# Design review: a minibinder against a bacterial DUF4158 domain-containing protein

Target, a DUF4158 domain-containing protein from Bacteria: MDEEEWLLRHGLRPDERGLDEVRTLLEEQIRLERRSQGYGDTLLMKLCCVQLFHAGRLDDVPLIWRAKTAGFDAYCSIDVQLLCGAGLSRTNAYLESRQDAESRAALERLLHCEEADDFDGFSPARQSAQYVAYYA

Starting binder, 66 residues: MTEEEKDIEELKEALRTLLAYMASKYEYEGGVTPDGAMKTIRRILNKKEFKKVPKSPSAYARKVLK

Backbone model:
């Protein structure tokens, strides 16, 4: 399974069954990449995160963070804005409410990126338009 | 300096930021984030008609800055 086949199968906005398949594939890709850099397909991992971003579910934020932190190439390829499909404020509040080390790390990164103006002009709709153009 | 030469220098600076982040064992010390550096790289590569980011940003950085 590669990025182009996955995109053809599910599009950028999978239905509920498609999203379950996305989560399953992404979990496996994270496992592979954490064993050794390059064992996962980081472009496929990014696409899975884009699909989860479009669904905008806060419950998927930890999974996207795990994907982003699976390795250095994954970190660079998976945009920090992908955590924020439900919106930046809601994502920050969600992560703050979880009170675990993983969520604190993700929140700290979001706050650093905000301070560095990486979220200037950000909205889920604007970010989505960029991904639609990228995958067209 | 031409616009293309400015873009090449900006690209190289963004790639140095990524490699510095990797060399610090993934610690952020303020300033340009690795996420911001990747945004710059994508923007410049789009100007050069490369639609997609390289599969391995780390390998790409080492090749370009060699």
């Amino acid at each position: 399974m590669d990025e182009e086949e996955w995109l053809l199968r599910h599009g950028l906005r999978p239905d509920e069954r498609g999203l379950d398949e996305v989560r399953t594939l992404l979990e496996e890709q994270i496992r592979l990449e954490r064993r050794s850099q390059g064992y996962g397909d980081t472009l496929l991992m990014k696409l899975c995160c884009v699909q989860l971003f479009h669904a905008g579910r806060l419950d998927d934020v930890p999974l996207i963070w795990r994907a982003k932190t699976a390795g250095f190439d994954a970190y660079c390829s998976i945009d920090v804005q992908l955590l924020c499909g439900a919106g930046l404020s809601r994502t920050n509040a969600y992560l703050e409410s979880r009170q675990d080390a993983e969520s604190r790390a993700a929140l700290e990164r979001l706050l650093h990126c905000e301070e560095a103006d990486d979220f200037d002009g950000f909205s889920p709709a604007r970010q989505s338009a960029q991904y639609v153009a990228y995958y067209a | 300096m031409t616009e293309e030469e400015k873009d090449i220098e900006e690209l190289k600076e963004a790639l140095r930021t990524l490699l510095a982040y990797m060399a610090s064992k993934y610690e952020y010390e303020g300033g340009v984030t690795p996420d911001g550096a990747m945004k710059t790289i994508r923007r410049i590569l789009n100007k050069k008609e490369f639609k997609k980011v390289p599969k391995s940003p780390s390998a790409y950085a080492r090749k370009v800055l060699k």

Every structure and binding outcome below is computed, not measured in an experiment.

## 1. Tyr26→Trp

With Tyr26→Trp, the binder is predicted to hold the target far less firmly, so the mutation is not carried forward. Tyr26 sits in the loop after the binder's first helix and packs against the target's Phe72. The model finds no reliable placement for the Trp26 mutant. Trp is also aromatic, though larger, and the contacts do not explain why the exchange costs so much.

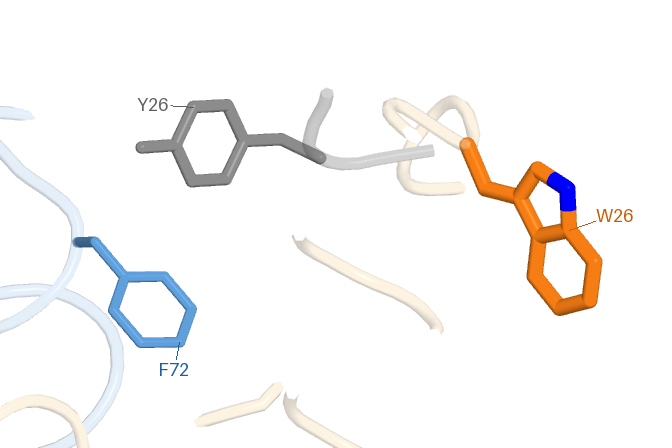
Binder residue 26 with Tyr in gray and Trp in orange, laid onto the earlier pose, beside the target's Phe72 in blue. Only one of the repeated predictions is pictured each time, with dashes for its possible hydrogen bonds; some don't hold up in repeat predictions, and the text doesn't count them.

## 2. Met38→Ala/Lys52→Arg/Lys55→Glu/Pro57→Val

Relative to the best design so far, Met38→Ala/Lys52→Arg/Lys55→Glu/Pro57→Val is predicted to make a much poorer binder, and the starting design stands. Met38, in helix 2, packs on the target's Cys76. In helix 3, Lys52 lies against Tyr134, while Lys55 packs on Leu43 and its backbone hydrogen-bonds to Thr42. Pro57, at the start of helix 4, covers Asp73 and Cys76. The mutant has no dependable pose. Ala shortens a hydrophobic side chain and Glu reverses a charge, but the mutations came together, so none can be singled out.

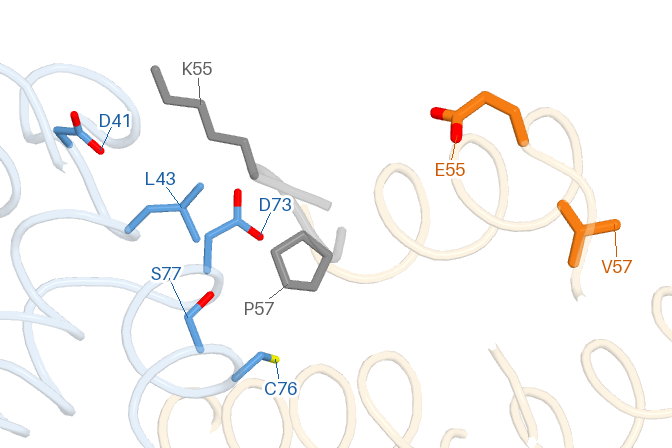
Lys55→Glu and Pro57→Val laid onto the earlier pose, near the target's Asp41, Leu43, Asp73, Cys76 and Ser77.

## 3. Glu3→Gln

With Glu3→Gln, the predicted hold of the binder on the target is essentially unchanged; the mutation is not kept. Binder residue 3 lies in helix 1 and has no lasting contact with the target as either Glu or Gln. The one shift is elsewhere: the binder's Asp35 comes close to the target's Asp118, a pairing of like charges. Removing a negative charge here probably matters little because the residue sits away from the interface.

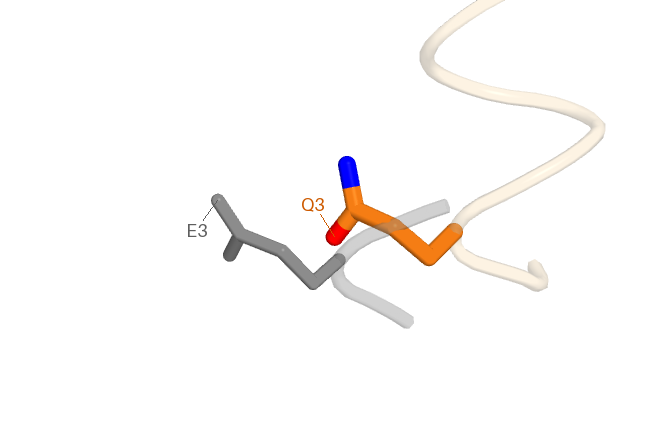
Glu3→Gln on the binder's first helix, with no target residue close enough to be drawn.

## 4. Tyr21→Ile/Pro34→Val/Val53→Ile/Ser58→Lys

Per the model, Tyr21→Ile/Pro34→Val/Val53→Ile/Ser58→Lys probably impairs recognition of the target severely, and it is set aside. Tyr21, in helix 1, packs on the target's Phe72 and Tyr75, and Pro34, opening helix 2, also meets Tyr75. Val53, in helix 3, only grazes Leu43 and Tyr134. Ser58, in helix 4, packs on Phe72 and hydrogen-bonds to Asp73 through both side chain and backbone. No trustworthy pose survives. Losing an aromatic ring and replacing a small Ser with a long Lys are both plausible causes, but the trial cannot separate them from the other changes.

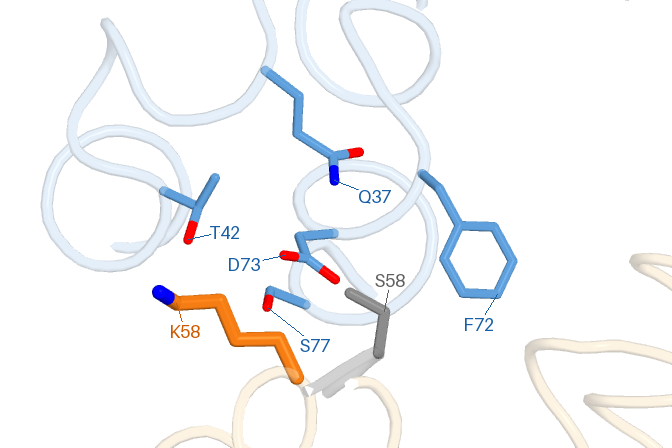
Ser58→Lys laid onto the earlier pose, near the target's Gln37, Thr42, Phe72, Asp73 and Ser77.

## 5. Lys51→Glu

For Lys51→Glu, the binding call is about level with the best design so far, again as a prediction, and Lys51 stays. In helix 3, the Lys51 side chain hydrogen-bonds to the backbone of the target's Ala136. Glu51 has no steady contact to replace it. Since reversing the charge and losing that bond change so little, the bond probably contributes little to the predicted binding.

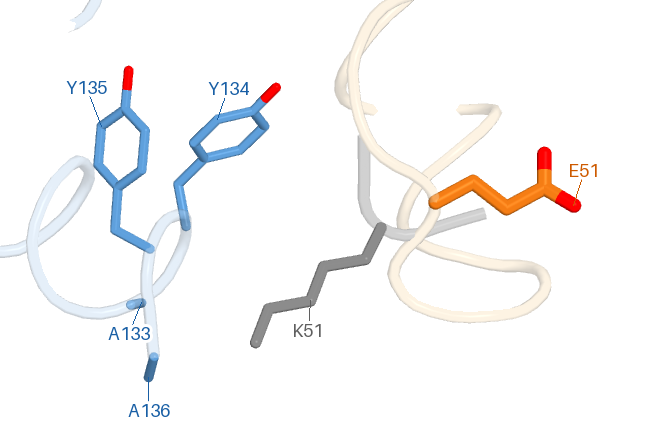
Lys51→Glu in the binder's helix 3, near the target's Ala133, Tyr134, Tyr135 and Ala136.

## 6. Gly36→Met

Once Gly36→Met is introduced, the predicted interaction between binder and target weakens greatly, and Gly36 is retained. This residue lies early in helix 2, where it makes only marginal contact with the target's Asp118. The Met36 mutant cannot be placed with confidence. Gly has no side chain, whereas Met has a long one, so the likely problem is bulk at a close approach between the two proteins.

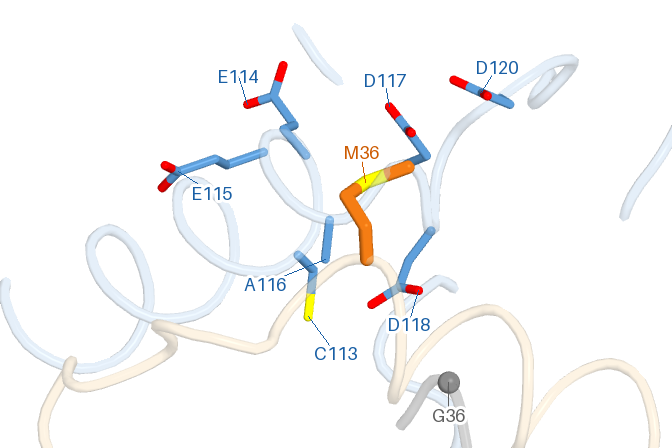
Gly36→Met laid onto the earlier pose, near the target's Cys113, Glu114, Glu115, Ala116, Asp117, Asp118 and Asp120.

## 7. Tyr28→Phe

With Tyr28→Phe, the binder is predicted to hold the target about as firmly as before; Tyr28 is kept. Tyr28 is a loop residue that packs on the target's His112. Phe28 keeps the aromatic ring but loses the hydroxyl, and the steady contact with His112 disappears. That the prediction barely moves suggests this contact is peripheral.

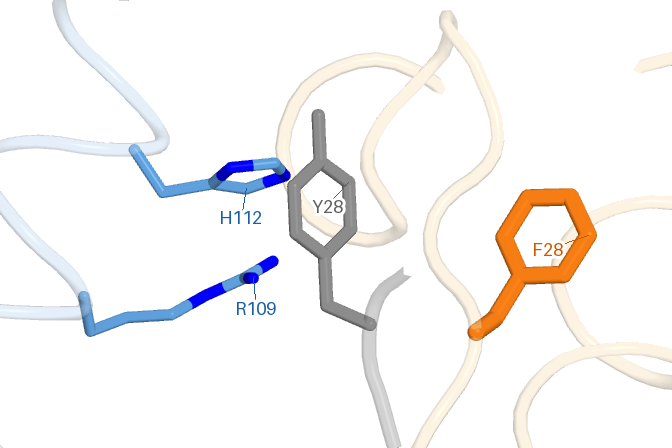
Tyr28→Phe in the binder's loop, near the target's Arg109 and His112.

## 8. Leu18→Phe

Relative to the best design so far, Leu18→Phe is predicted to make a far poorer binder, so Leu18 remains. Leu18 is in the middle of helix 1 and packs on the target's Cys76. With Phe18 the model no longer settles on a pose. Phe is hydrophobic too, but larger, and the space beside Cys76 may not accommodate the added ring.

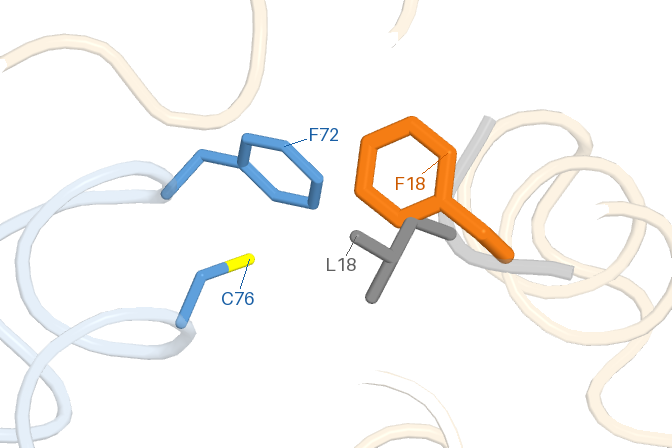
Leu18→Phe in the binder's first helix, near the target's Phe72 and Cys76.

## 9. Leu18→Ile

With Leu18→Ile, the predicted hold of the binder on the target loosens greatly, and the mutation is dropped. The starting contact is again Leu18 against the target's Cys76, and again the mutant yields no secure pose. Ile matches Leu in size and hydrophobic character and differs only in where the side chain branches. The position therefore appears sensitive to shape as well as to bulk.

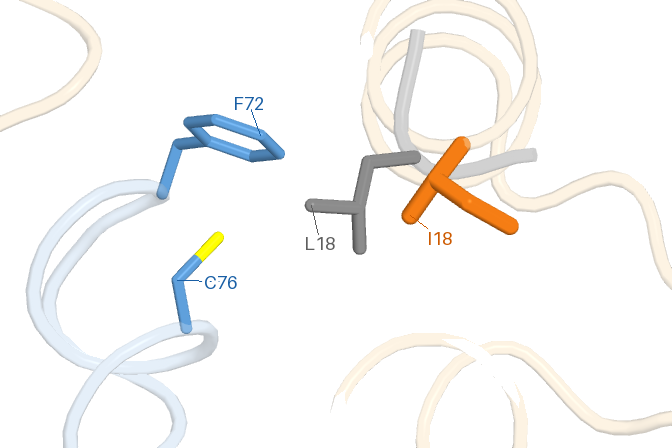
Leu18→Ile in the binder's first helix, near the target's Phe72 and Cys76.

## 10. Met22→Phe

Per the model, Met22→Phe probably leaves recognition of the target much as it was, and Met22 is retained. Met22 sits one helical turn beyond Leu18 and packs on the target's Phe72. Phe22 keeps that contact and adds Tyr75. The binder's Leu18 and Leu19 now also pack on Phe72, and Asp35 hydrogen-bonds to Tyr75, while the Arg42 side chain loses its hydrogen bond to the Ser77 backbone. An aromatic residue suits this aromatic patch, but the added contacts bring no clear predicted gain.

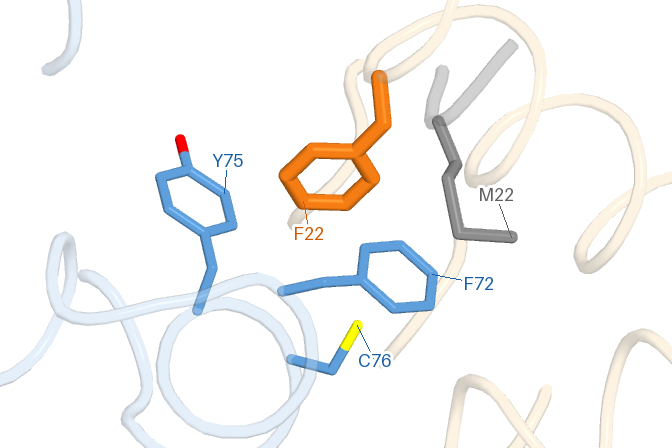
Met22→Phe in the binder's first helix, near the target's Phe72, Tyr75 and Cys76.

## 11. Met38→Leu

For Met38→Leu, the binding call is much weaker than for the best design so far, as predicted, and Met38 stays. Met38 packs on the target's Cys76 from helix 2, the same residue that Leu18 reaches from helix 1. The Leu38 mutant has no reliable pose. Both side chains are hydrophobic, so the likely difference is the longer, unbranched reach of Met.

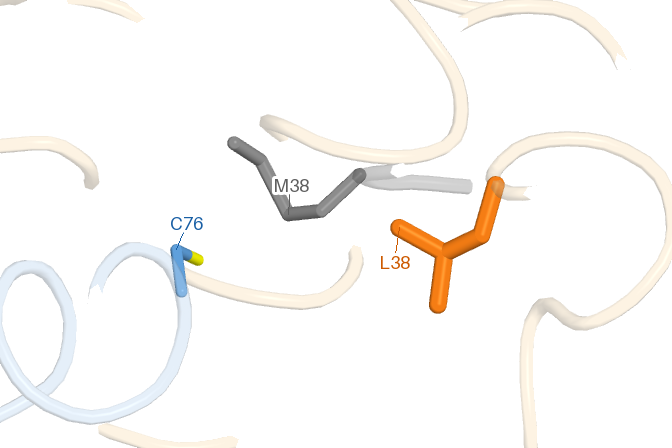
Met38→Leu laid onto the earlier pose, near the target's Cys76.

## 12. Tyr21→Ile/Thr33→Ser/Asp35→Ser/Lys55→Arg

Once Tyr21→Ile/Thr33→Ser/Asp35→Ser/Lys55→Arg is introduced, the predicted interaction weakens greatly, and none of it is carried forward. Tyr21 packs on the target's Phe72 and Tyr75. Thr33, in the loop before helix 2, packs on Cys113 and hydrogen-bonds to Asp118. Asp35 forms salt bridges with Lys68 and Arg109 and packs on Val80 and Cys113. Lys55 contacts Leu43 and, through its backbone, Thr42. The mutant's pose is unreliable. It gives up an aromatic ring and a negative charge, but the trial does not show which loss matters.

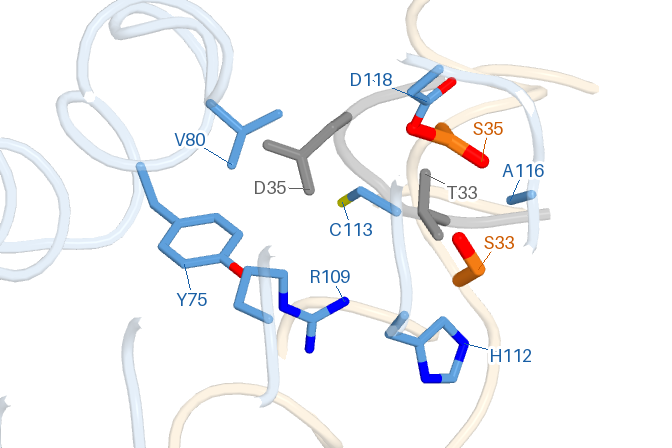
Thr33→Ser and Asp35→Ser, near the target's Tyr75, Val80, Arg109, His112, Cys113, Ala116 and Asp118.

## 13. Lys25→Gly/Tyr26→Trp/Phe50→Leu/Lys51→Arg

With Lys25→Gly/Tyr26→Trp/Phe50→Leu/Lys51→Arg, the binder is predicted to hold the target more firmly. All these mutations are carried forward in the new best design so far. Trp26 packs on the target's Phe72 and Tyr75, where Tyr26 met only Phe72, and its backbone hydrogen-bonds to Arg109. Residues 25 and 50 have no steady target contact before or after, and Arg51 loses the bond to the Ala136 backbone. Elsewhere, Tyr21 leaves Tyr75 and Arg42 loses the Ser77 backbone. The larger aromatic Trp is a plausible contributor, yet it failed alone in the starting design, so the credit belongs to the combination.

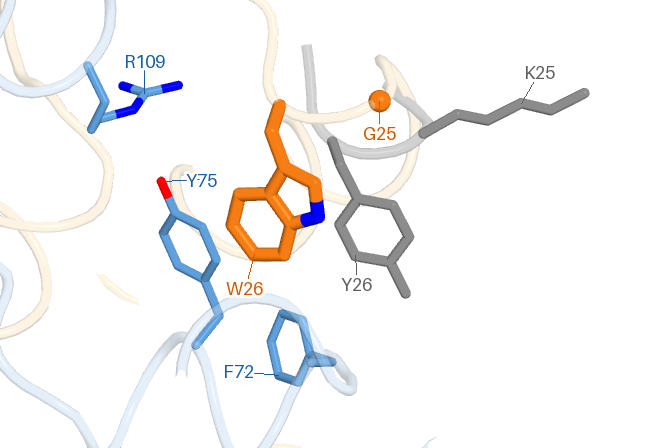
Lys25→Gly and Tyr26→Trp at the end of the binder's first helix, near the target's Phe72, Tyr75 and Arg109.

## 14. Pro34→Ile

Relative to the best design so far, Pro34→Ile is predicted to make a better binder, and Ile34 is carried forward. Pro34 packs on the target's Tyr75 and Arg109; Ile34 packs on Phe72, Tyr75 and Cys76. Tyr21 gains Phe72, Trp26 gains Gly71, and the Asp35 side chain hydrogen-bonds to the Val80 backbone. In exchange, the Trp26 backbone bond to Arg109, Tyr28's contact with His112 and Asp35's with Cys113 are lost. The likely benefit is a hydrophobic side chain turned from a charged residue toward the hydrophobic patch.

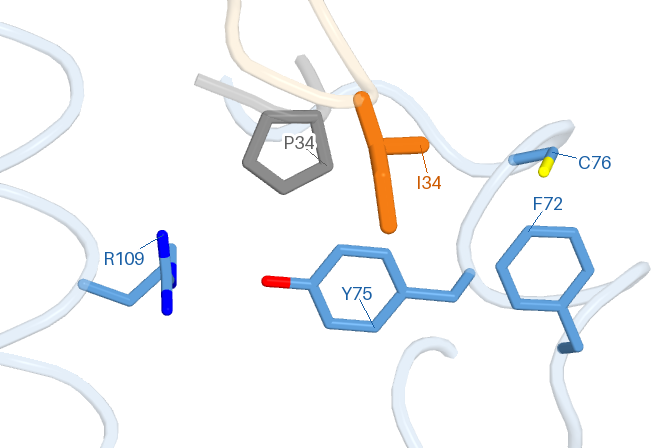
Pro34→Ile at the start of the binder's helix 2, near the target's Phe72, Tyr75, Cys76 and Arg109.

## 15. Met22→Gln/Arg42→Lys/Ser56→Asn/Ser58→Gly

With Met22→Gln/Arg42→Lys/Ser56→Asn/Ser58→Gly, the predicted hold of the binder on the target loosens greatly, and the previous best remains. Met22 packs on the target's Phe72. Arg42, in helix 2, forms a salt bridge with Asp79 despite the like charge of nearby Lys46. Ser56 and Ser58 both hydrogen-bond to Asp73, and Ser58 also packs on Phe72. The mutant has no convincing pose. Gln puts polarity against an aromatic ring and Gly removes a hydrogen-bonding side chain, but the individual effects remain unresolved.

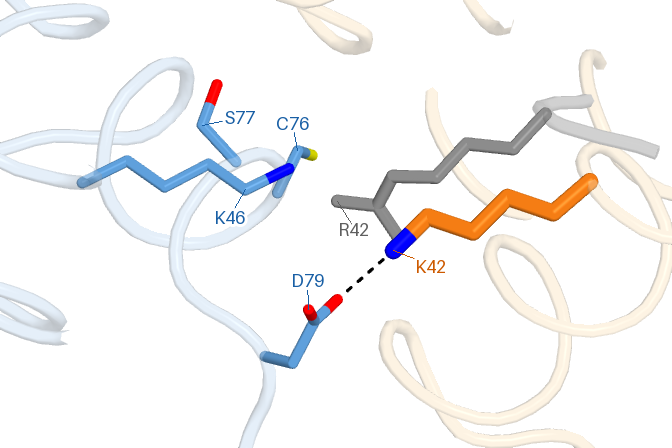
Arg42→Lys in the binder's helix 2, near the target's Lys46, Cys76, Ser77 and Asp79.

## 16. Pro54→Asp

Per the model, Pro54→Asp probably enhances recognition of the target by a large margin, and Asp54 is carried forward. Pro54, in helix 3, barely reaches the target's Leu43. Asp54 forms a salt bridge with Lys46, packs on Lys46 and Ser77, and hydrogen-bonds to Ser77 and Tyr134 through its side chain and to Ser77 through its backbone. Asp35 regains Cys113, the Lys39 side chain bonds to the Asp118 backbone, and Lys47 packs on Tyr134; only Lys55's backbone bond to Thr42 is lost. A negative charge beside Lys46 is the likeliest reason for the gain.

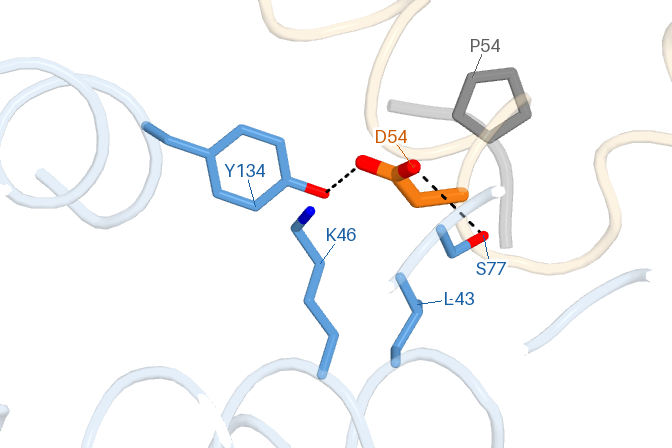
Pro54→Asp in the binder's helix 3, with the old binder laid onto the new pose, near the target's Leu43, Lys46, Ser77 and Tyr134.

## 17. Asp54→Tyr

For Asp54→Tyr, the binding call is predicted to be far weaker than for the best design so far, and Asp54 stays. Tyr54 has no steady target contact, so the links to Lys46, Ser77 and Tyr134 all go. The binder also shifts on the target: Leu15 and Leu19 move onto Phe72 and Asp35 onto Ala116, while Leu18 leaves Cys76, Tyr21 leaves Phe72 and Trp26 leaves Gly71. Tyr is bulkier and lacks the charge to pair with Lys46, which probably accounts for the loss.

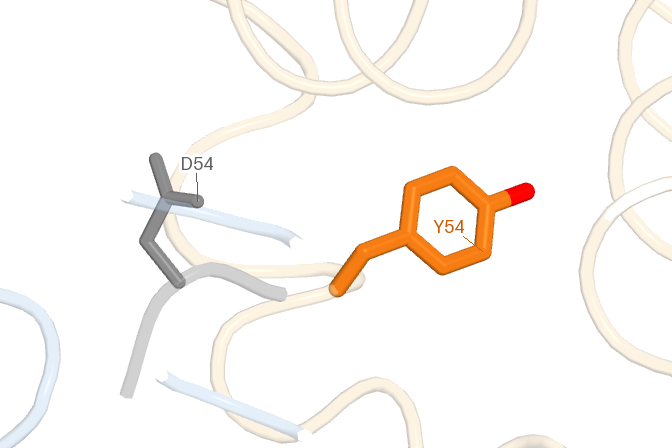
Asp54→Tyr in the binder's helix 3, with the old binder laid onto the new pose and no target residue close enough to be drawn.

## 18. Thr33→Ser

Once Thr33→Ser is introduced, the predicted interaction persists with little change, and Thr33 is kept. Thr33 hydrogen-bonds to the target's Asp118, whereas Ser33 only brushes Arg109 and His112. Ile34 gains Phe72. Lys39 trades its bond to the Asp118 backbone for one to the Asp117 backbone and a salt bridge with Asp118. Asp35 loses the Val80 backbone but is no longer crowded by Asp118's like charge. The new salt bridge may offset the lost hydrogen bonds.

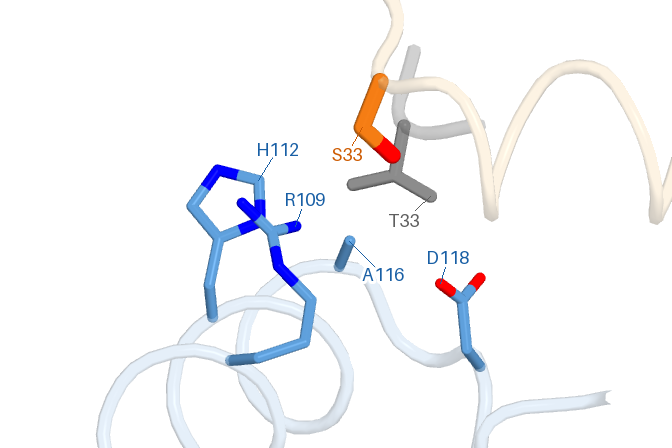
Thr33→Ser in the loop before the binder's helix 2, near the target's Arg109, His112, Ala116 and Asp118.

## 19. Asp35→Ser

With Asp35→Ser, the binder is predicted to hold the target about as firmly as before, and the mutation is not adopted. Asp35 forms a salt bridge with the target's Lys68, hydrogen-bonds to the Val80 backbone and packs on Val80 and Cys113, but sits near the like charge of Asp118. Ser35 retains none of these contacts and packs on Asp118 instead. Trp26 gains Thr69 and Ile34 gains Phe72. Relief from the repulsion may balance the lost salt bridge.

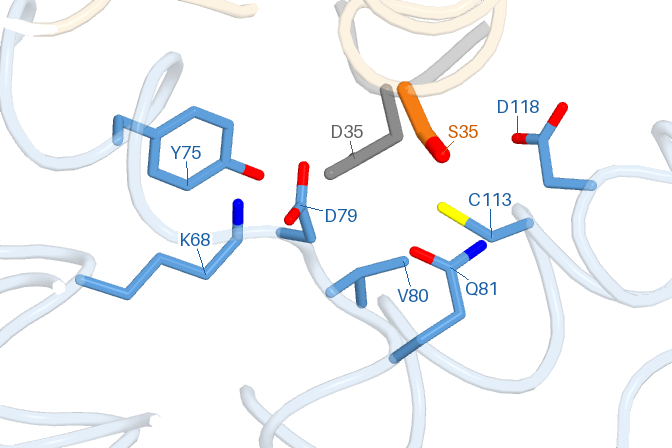
Asp35→Ser in the binder's helix 2, near the target's Lys68, Tyr75, Asp79, Val80, Gln81, Cys113 and Asp118.

## The resulting design

The overall best is the starting design with Lys25→Gly/Tyr26→Trp/Pro34→Ile/Phe50→Leu/Lys51→Arg/Pro54→Asp. It is predicted to bind far better than the starting design.

Final binder: MTEEEKDIEELKEALRTLLAYMASGWEYEGGVTIDGAMKTIRRILNKKELRKVDKSPSAYARKVLK

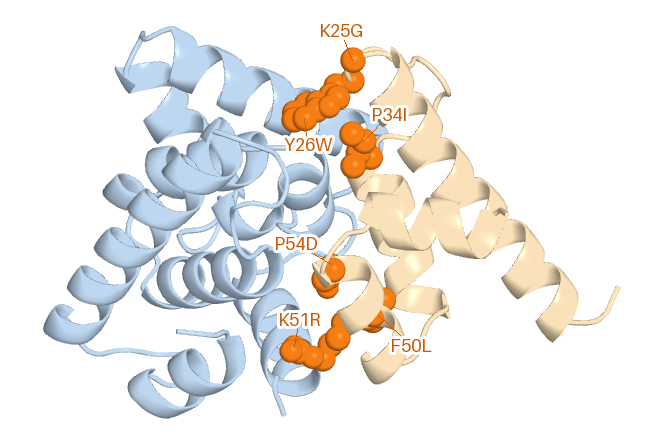
The whole final complex, with the target in pale blue, the binder in pale orange and the side chains changed from the start as orange spheres.

## What this target wants from a binder

The predictions favor a hydrophobic face against the target's Phe72, Tyr75 and Cys76. Leu18 and Met38 should stay as they are, since even close hydrophobic substitutes fare far worse. Position 22 accepts Met or Phe. Ile suits position 34 better than Pro. Trp26 is favored only alongside the changes at 25, 50 and 51; their separate roles are unknown. Tyr21 is worth keeping, though its replacement by Ile was tried only within failing groups.

The clearest polar lesson is at position 54: a small, negatively charged Asp beside the target's Lys46 is strongly favored over Pro or Tyr. Arg42 facing Asp79, and Ser56 and Ser58 facing Asp73, look worth preserving, but their mutations were never tested singly.

Gly36 should remain small. Positions 3 and 28 tolerated the conservative changes tried, as did 33 and 35 in the later design, so they offer room for other needs. Position 51 tolerated Glu and also accepts Arg, which in the final model pairs with the target's Glu3. Above all, the predictions advise against adding bulk at tight contacts, and against assuming that similar hydrophobic side chains are interchangeable.